An arginine sits on a strand of our target, with aromatic residues just before it and acidic ones just after. That target is the (S)-ureidoglycine aminohydrolase cupin domain-containing protein from Actinomycetota, and I'll take you through a ranked series of antibody Fv variants against it. Every structure and binding outcome here was predicted by computation, not measured in a laboratory.

Here is the target sequence: MAVHGVEIWVDGANSAGIWQVSPGPSYFRQDENEVIYVLSGRMTVTPDGGEPLDVGAGDIAVFPLGWAGSWVIHETLRKVYITFG

And here is the starting binder: VH: QVQLVQSGAEVKKPGASVKVSCKASGYTFTGSFMNWMRQAPGQGLEWMGWINTDTGIPKYADKFQGRVTFTLDTSISTAYMELSRLRSDDTAVYYCARLGFKKSKGIDYWGQGTLVTVSS VL: DVVMTQSPLSLPVTLGQPASISCRSSQSLLGEHGRNYNHWYLQKPGQSPQLLIYKASNRASGVPDRFSGSGSGTDFTLKISRVEAEDVGVYYCMQDLQVPITFGQGTKLEIK

Modelled complex:
């Protein structure tokens, strides 16, 4: 998986930026609260112990602190992210 | 002062099971993953998996799937690792170690280790 | 799985001289927000591992400033500017971006 990101703003625990990732399976754990807005692409996210959810362009998704699960990127995913403590 | 205190050394025969405890103090037990690692004599570190202390949901490394069980007793801030069908190559020091959710610095606090010796 | 490869595996060093340990990962450790999920640990003889450097370049609390970490993506380096007797032990790099969490093979640092 190829990853590209730009961190536009940081203030202490809070940040905002743009992130892009190429197709492939991944497993992530969140060490911050994160809200994303998907600009393009498509993925399936499955929280540990939960059900898969399809996420694509125009969607907002929330990953609370301590969230862990799989991200399967189907089409290169580009997103705005906002993280906060 | 964060502490993880593990149960004492164990000697087991092949085919038996072992259960190691890890009692946490000095921090709020929830809000972390409790990891389990092992280290065979003279060898490196091997991750066995973790348990989410909020949800109790474990994640096991594939090598140990089907032989290991992680559990919690949150009322006494304690995590447990049970490894079954022991064999001689399970002889190792077993560690618990904390991975916090919030702005984690990687695995930051380790238990003192528990030597498990498996011999016929 | 992400393979972490350390070099060298054995590192004899003269007291007071610098030391350098490299770690290469089989996949990028660059997570969201531009942070590298690489960490370094020292296991002194008879002890549990202790955190030295987290997220590639940040010293853990109480770690002397002669220790520094650098690198990004797949290549990471731990440096000790002047080795002291208390630095003897096995150094591990680790990644926690991907599950399973994986460690390098270890670098045994000895005073020669």
């Amino acid at each position: 998986m190829a990853v590209h990101g730009v961190e536009i703003w940081v203030d202490g625990a809070n940040s905002a930026g743009i992130w892009q990732v190429s197709p492939g399976p991944s497993y992530f754990r969140q060490d911050e609260n994160e809200v994303i807005y998907v600009l393009s692409g498509r993925m399936t996210v499955t929280p540990d112990g939960g059900e898969p959810l399809d996420v694509g362009a125009g969607d907002i998704a929330v990953f609370p602190l301590g969230w862990a699960g799989s991200w399967v990127i189907h089409e290169t995913l580009r997103k705005v992210y906002i993280t906060f403590g | 002062q964060v502490q993880l205190v593990q149960s004492g050394a164990e000697v087991k025969k092949p085919g038996a099971s072992v259960k190691v405890s890890c009692k946490a103090s000095g921090y709020t037990f929830t809000g972390s993953f409790m990891n389990w690692m092992r280290q065979a004599p003279g060898q490196g570190l091997e991750w066995m998996g973790w348990i989410n202390t909020d949800t109790g949901i474990p994640k096991y490394a594939d090598k140990f799937q089907g032989r290991v069980t992680f559990t919690l007793d949150t009322s006494i801030s304690t995590a447990y690792m049970e490894l079954s069908r022991l064999r001689s190559d399970d002889t190792a020091v077993y560690y618990c170690a904390r991975l916090g959710f919030k702005k984690s610095k990687g695995i930051d606090y380790w238990g003192q280790g528990t030597l498990v010796t498996v011999s016929s | 799985d992400v393979v972490m490869t350390q070099s060298p595996l054995s590192l004899p060093v003269t007291l007071g001289q610098p030391a350098s340990i490299s770690c290469r990962s089989s996949q990028s450790l660059l997570g969201e927000h531009g942070r590298n999920y690489n960490h370094w640990y020292l296991q002194k003889p008879g002890q549990s591992p202790q955190l030295l450097i987290y997220k590639a370049s940040n010293r853990a609390s109480g770690v002397p400033d002669r220790f520094s970490g650098s690198g990004s993506g797949t290549d990471f380096t731990l440096k000790i500017s002047r080795v002291e007797a208390e630095d003897v032990g096995v150094y591990y790099c680790m990644q926690d971006l991907q599950v399973p969490i994986t460690f390098g093979q270890g670098t045994k640092l000895e005073i020669k």

I'll mark binder residues HC or LC, for heavy or light chain, numbered sequentially along each chain; unmarked residues belong to the target. At the start, our arginine, Arg29, lay against HC Phe33, HC Trp50 and HC Leu99 and formed a salt bridge with LC Asp96.

We begin in CDR-H3 with HC Phe101Leu + HC Lys103Asn. The phenylalanine had rested on Leu65 and Gly66, while the lysine only grazed Asp31. The model suggested that the pair left affinity about where it was. The leucine kept only Gly66, and the asparagine made a backbone-to-backbone hydrogen bond with Asp31. Perhaps loss and gain cancelled, or neither mattered much. The start remained the running best.

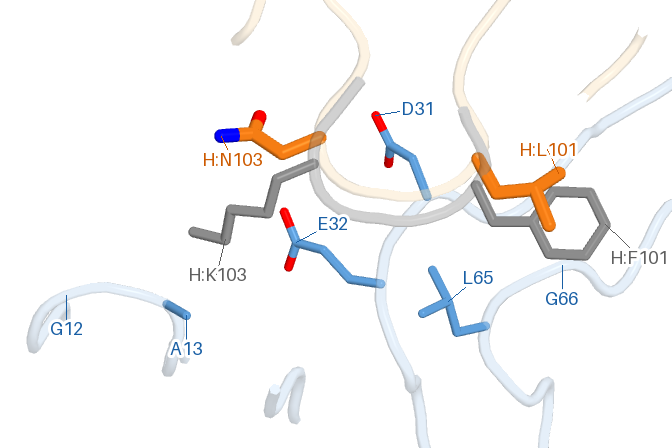
HC Phe101Leu + HC Lys103Asn near target Asp31, Leu65 and Gly66, with old side chains gray, new ones orange and target residues blue. Here and below, any dashes link polar atoms that lie close in one sampled model; the text follows the consensus of the predictions, so the two can differ.

In the same loop, HC Ser104Asn replaced a serine that brushed Arg29 and Asp31. The sequence containing it was predicted to bind with much the same tightness. The asparagine settled against Asp31, and LC Asp96 gained a backbone hydrogen bond to Arg29, but these apparently added little, and the substitution was not kept.

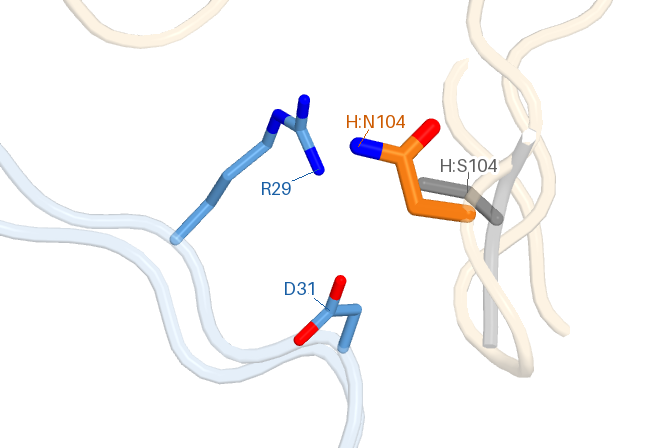
HC Ser104Asn beside target Arg29 and Asp31.

Over in CDR-H1, HC Phe33Thr exchanged a ring that lay against Arg29 and Ala68. Carrying it, the binder formed a weaker modelled interaction than the running best. Threonine found no lasting contact. An aromatic face makes a good shelf for an arginine side chain, and threonine was probably too short to replace it, so the phenylalanine stayed.

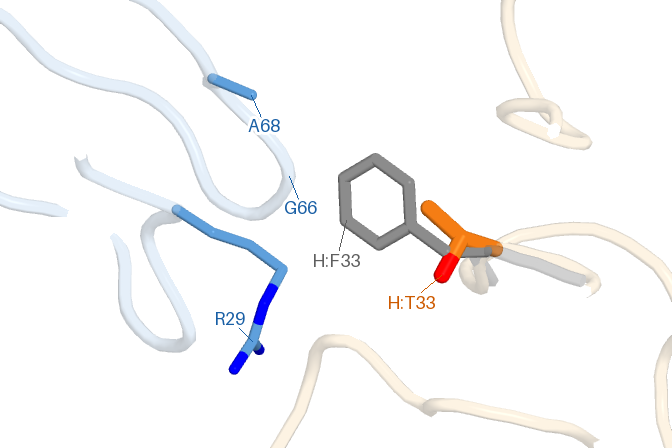
HC Phe33Thr with target Arg29, Gly66 and Ala68.

Now take HC Phe101Leu + LC Arg35Tyr, which changed the ring on Leu65 and Gly66 along with a CDR-L1 arginine salt-bridged to target Glu32. Its status was diminished predicted affinity versus the running best. Leucine again touched only Gly66, and tyrosine held no steady contact. I suspect the lost charge pair, since the leucine had been tolerated in other company, but neither substitution was tested alone.

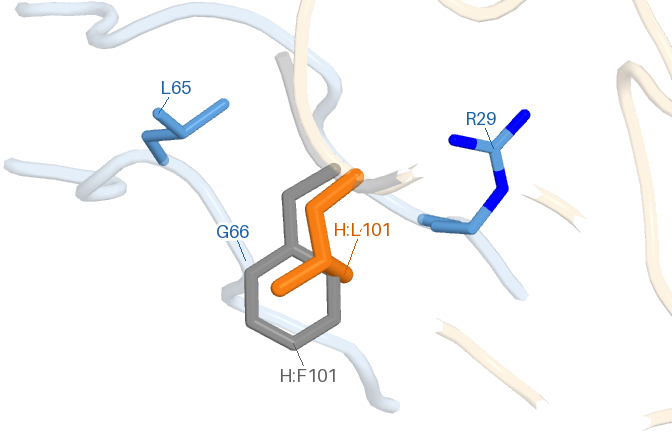
HC Phe101Leu with target Arg29, Leu65 and Gly66.

LC His33Lys changed a CDR-L1 histidine that leaned on Thr83. The prediction was that it strengthened binding, and this design became the running best. The lysine kept that contact, hydrogen-bonded to Ser15 and Thr83, and formed a salt bridge with target Glu32. Elsewhere, LC Gln98 gained hydrogen bonds to Ser26 and the Tyr27 backbone. Lysine is longer and more reliably charged than histidine, which likely suited this polar, acidic patch.

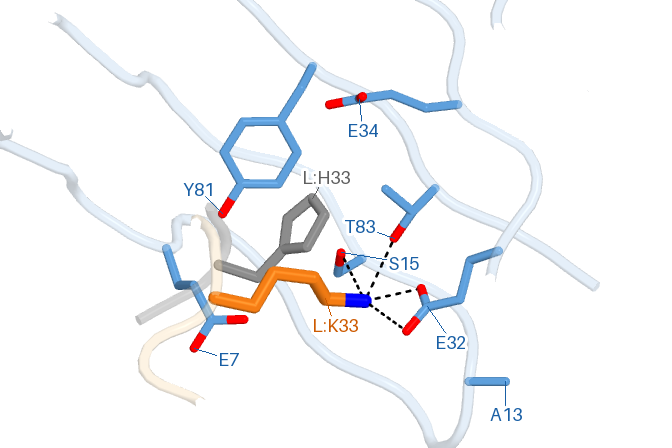
LC His33Lys among target Ser15, Glu32 and Thr83.

On that background, HC Ser104Lys replaced a serine now just skimming Arg29. The binder bearing it underperformed the running best in the model. The lysine lay against target Asp31 and Glu32 and formed a salt bridge with the latter. However, LC Lys55 lost its bridge to Asp31, and LC Gln98 lost its new hydrogen bonds. Another positive charge may have competed for acids that already had partners, so always check what a new contact displaces.

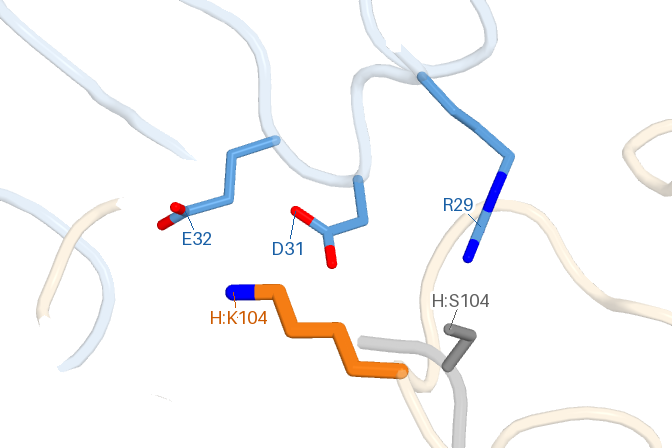
HC Ser104Lys beside target Arg29, Asp31 and Glu32.

What about LC Lys33Trp, replacing the lysine that engaged target Ser15, Thr83 and Glu32? The model suggested that it left affinity lower than before. Tryptophan pressed against Glu34, Tyr81 and Thr83, but the hydrogen bonds and salt bridge disappeared. A broad ring apparently could not make up for those polar interactions, and the lysine was retained.

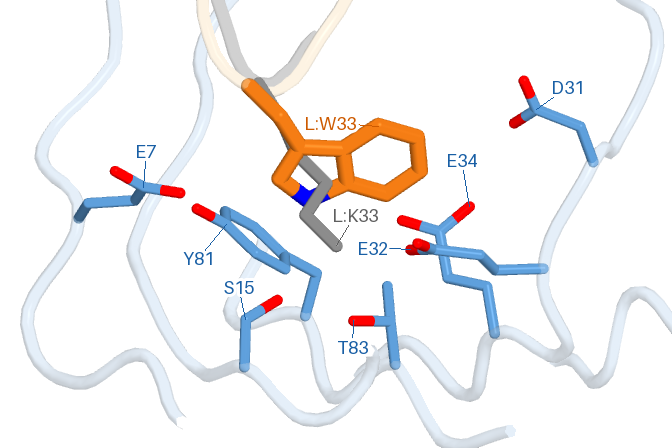
LC Lys33Trp with target Ser15, Glu32, Glu34, Tyr81 and Thr83.

Nearby, LC Gly31Tyr changed a glycine that had no steady contact with the target. The sequence containing it was computed to bind more tightly and became the running best. The ring lay against Trp19 and Phe28, and the tyrosine hydrogen-bonded to Lys79, plausibly filling a vacant space with both aromatic and polar walls.

Contacts shifted elsewhere too. LC Lys33 reached the Ala13 backbone and settled on Ser15, and LC Val99 made a backbone-to-backbone hydrogen bond with Tyr27. Meanwhile HC Trp50 left Tyr27, and LC Gln98 gave up its hydrogen bonds.

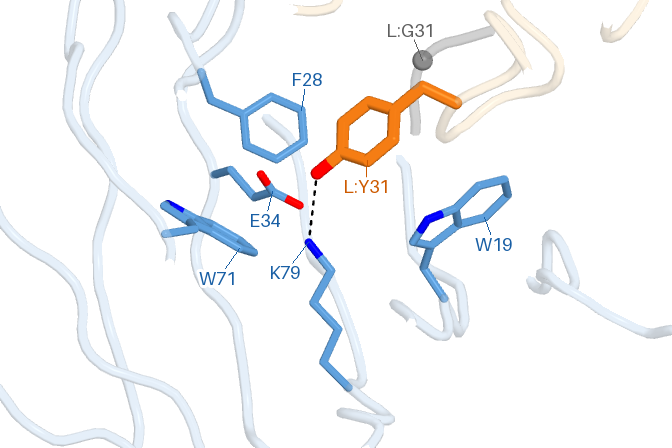
LC Gly31Tyr with target Trp19, Phe28 and Lys79.

LC Tyr31Phe then removed just the hydroxyl from that tyrosine, the partner of Trp19, Phe28 and Lys79. With this substitution, the binder's predicted interaction was weaker than that of the running best. Phenylalanine preserved both aromatic contacts but lost the bond to Lys79, and a regained bond from LC Gln98 to the Tyr27 backbone did not compensate. I infer that the hydroxyl itself contributed.

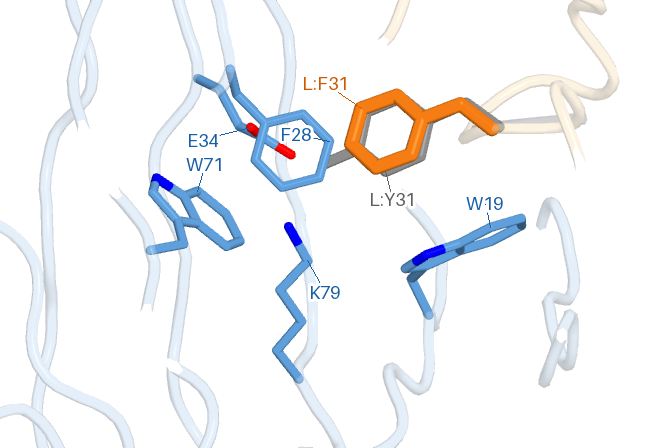
LC Tyr31Phe near target Trp19, Phe28, Glu34 and Lys79.

Consider LC Glu32Leu + LC Arg35Asn. The binder's glutamate had touched Trp19 and Tyr81 and paired with Lys79, while sitting near the like charge of Glu34; the arginine had paired with target Glu32. The computed verdict was reduced affinity versus the running best. Leucine kept the aromatic contacts, asparagine made no lasting contact, and both salt bridges vanished. Their loss probably outweighed any relief of repulsion and the gains elsewhere, including a hydrogen bond from LC Tyr31 to Glu34, though we cannot divide the blame.

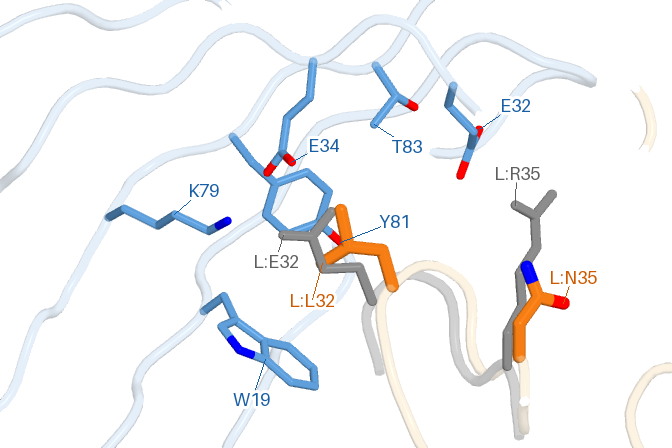
LC Glu32Leu + LC Arg35Asn with target Trp19, Glu32, Glu34, Lys79 and Tyr81.

LC Lys33Met replaced a lysine that by now hydrogen-bonded to the Gly12 and Ala13 backbones, rested on Ser15 and bridged to target Glu32. The calculation indicated that it weakened binding. Only the Ser15 contact survived. Methionine is similarly long and flexible but uncharged, so this comparison points to the lysine's ammonium group as the useful feature.

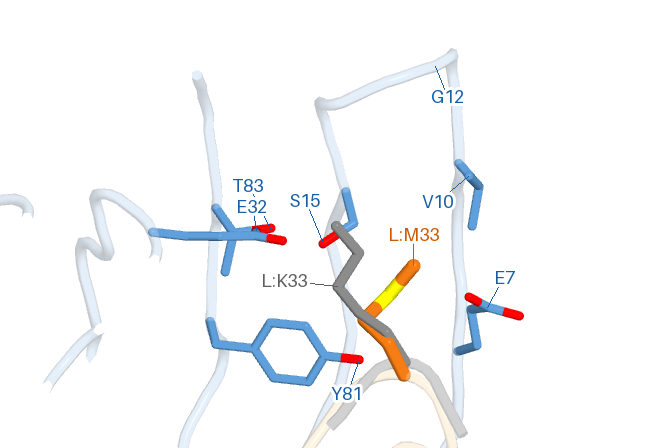
LC Lys33Met near target Gly12, Ser15 and Glu32.

LC Lys33Met + LC Gly34Asp exchanged that same lysine, with the same partners, and the neighbouring glycine, which scarcely reached Glu7. The binder bearing both was predicted to underperform the running best. Methionine now touched Gly5, and aspartate sat close to the negative Glu7. New hydrogen bonds appeared from HC Lys103 to Asp31, through their backbones, and from LC Tyr31 to Glu34. Repulsion may have hurt, but methionine alone had already fared worse, so the aspartate's share is uncertain.

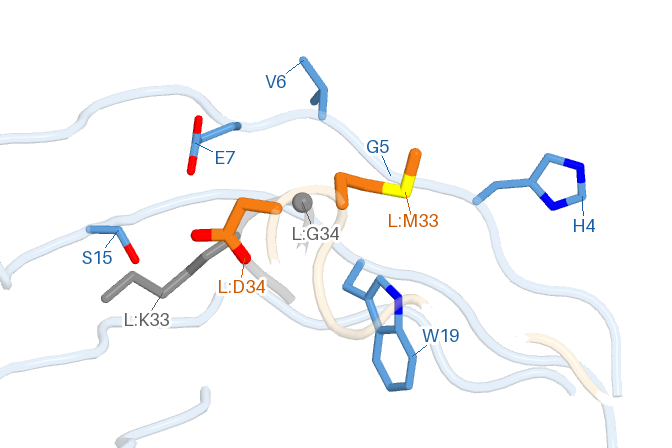
LC Lys33Met + LC Gly34Asp near target Gly5, Glu7 and Ser15, with the old binder laid onto the new pose.

Turn to HC Ile57Leu + LC Val99Ala. The isoleucine, in CDR-H2, had touched Asp48; the valine, in CDR-L3, had rested on Tyr27 and shared a backbone hydrogen bond with it. The model suggested that the pair left affinity higher than before, and both entered the running best. The new residues kept those same contacts, while LC Gln98 settled against Ser26 and Phe28. A smaller side chain might have let CDR-L3 sit closer, but the contacts do not clearly explain the gain, and neither substitution can claim it alone.

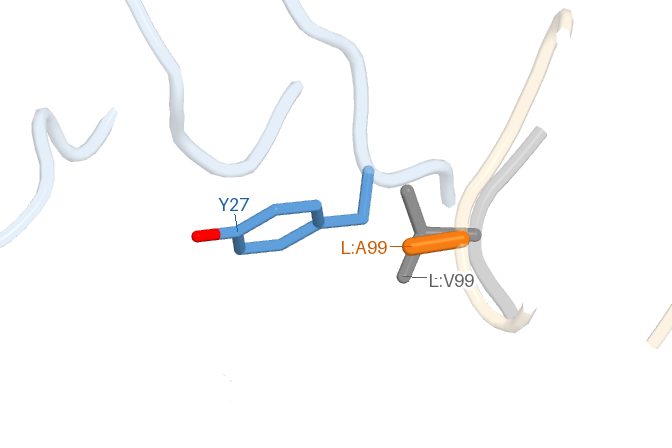
LC Val99Ala beside target Tyr27.

Back in CDR-L1, LC Leu30Tyr + LC Tyr31Met changed two residues lying on Trp19, with the tyrosine also hydrogen-bonded to Glu34 and Lys79. The sequence containing them was predicted to bind far more loosely. Both replacements still touched Trp19, but those hydrogen bonds were gone, and LC Gln98 left Phe28. LC Lys33 reached Glu7 and LC Arg35 bridged to Asp31 without rescuing the design. Losing the hydroxyl at LC position 31 fits the phenylalanine result, although the bulkier neighbour may have contributed too.

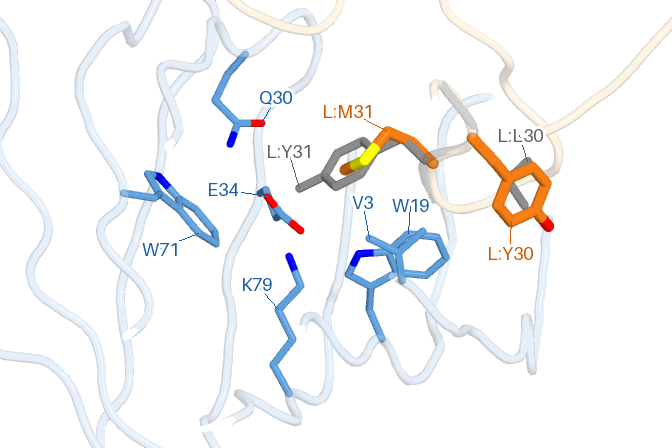
LC Leu30Tyr + LC Tyr31Met with target Trp19, Glu34 and Lys79.

LC Glu32Ile + LC Asp96Tyr replaced two acids. The glutamate had bridged to Lys79 and touched Trp19 and Tyr81, and the aspartate had held Arg29 by a salt bridge and a backbone hydrogen bond. Carrying the pair, the binder formed a weaker computed interaction than the running best. Isoleucine lay against Trp19, Glu34 and Tyr81, and tyrosine against Arg29, keeping the backbone bond. Both salt bridges went, along with the HC Ser104 hydrogen bond to Arg29 and the LC Gln98 contact with Phe28. Taken together, packing seemed a poor exchange for charge pairing.

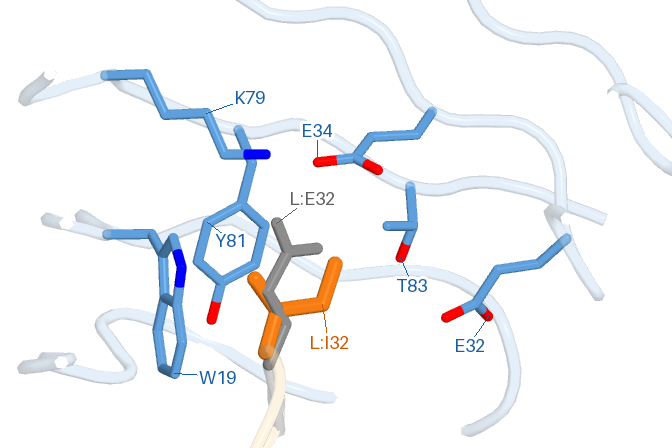
LC Glu32Ile among target Trp19, Glu34, Lys79 and Tyr81.

LC Gln98Leu changed the CDR-L3 glutamine resting on Ser26 and Phe28. Its status was predicted affinity roughly retained from the running best, and it was not adopted. Leucine only grazed Ser26, Tyr27 and Phe28, which suggests that close packing by this side chain mattered little.

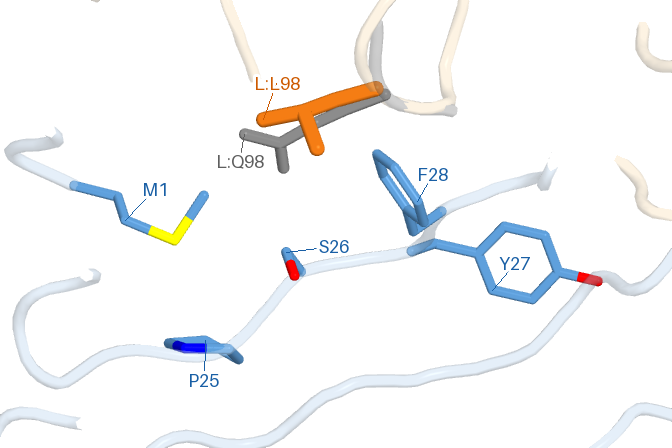
LC Gln98Leu beside target Ser26, Tyr27 and Phe28.

So the best design overall carried HC Ile57Leu + LC Gly31Tyr + LC His33Lys + LC Val99Ala. Its predicted binding ranked far above that of the start, and its interface was modelled with confidence.

Here is its sequence: VH: QVQLVQSGAEVKKPGASVKVSCKASGYTFTGSFMNWMRQAPGQGLEWMGWINTDTGLPKYADKFQGRVTFTLDTSISTAYMELSRLRSDDTAVYYCARLGFKKSKGIDYWGQGTLVTVSS VL: DVVMTQSPLSLPVTLGQPASISCRSSQSLLYEKGRNYNHWYLQKPGQSPQLLIYKASNRASGVPDRFSGSGSGTDFTLKISRVEAEDVGVYYCMQDLQAPITFGQGTKLEIK

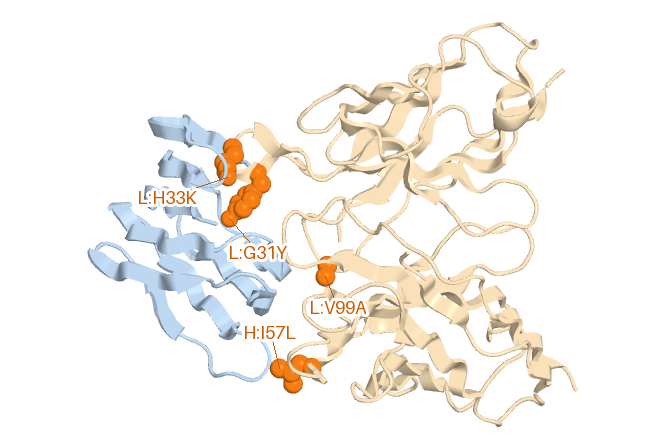
The whole final complex, with the target pale blue, the binder pale orange and the side chains that differ from the start as orange spheres.

What does this target want from a binder? In CDR-L1, the predictions favored tyrosine at LC 31, with its ring on Trp19 and its hydroxyl toward Glu34 and Lys79. At LC 33 they favored lysine, reaching target Glu32 and nearby hydrogen-bond acceptors, over histidine, methionine or tryptophan. Against Arg29, they preferred an aromatic ring at HC 33 to a small polar residue. They also favored keeping LC Glu32, LC Arg35 and LC Asp96 opposite target Lys79, Glu32 and Arg29, respectively, and taking leucine at HC 57 together with alanine at LC 99, although all that evidence came from paired substitutions.

There seemed to be some latitude at HC 101, HC 103 and LC 98, and HC 104 accepted asparagine. The predictions argued against adding a lysine there, beside acids that were already paired, against removing the hydroxyl at LC 31, and against trading matched charges for hydrophobic bulk.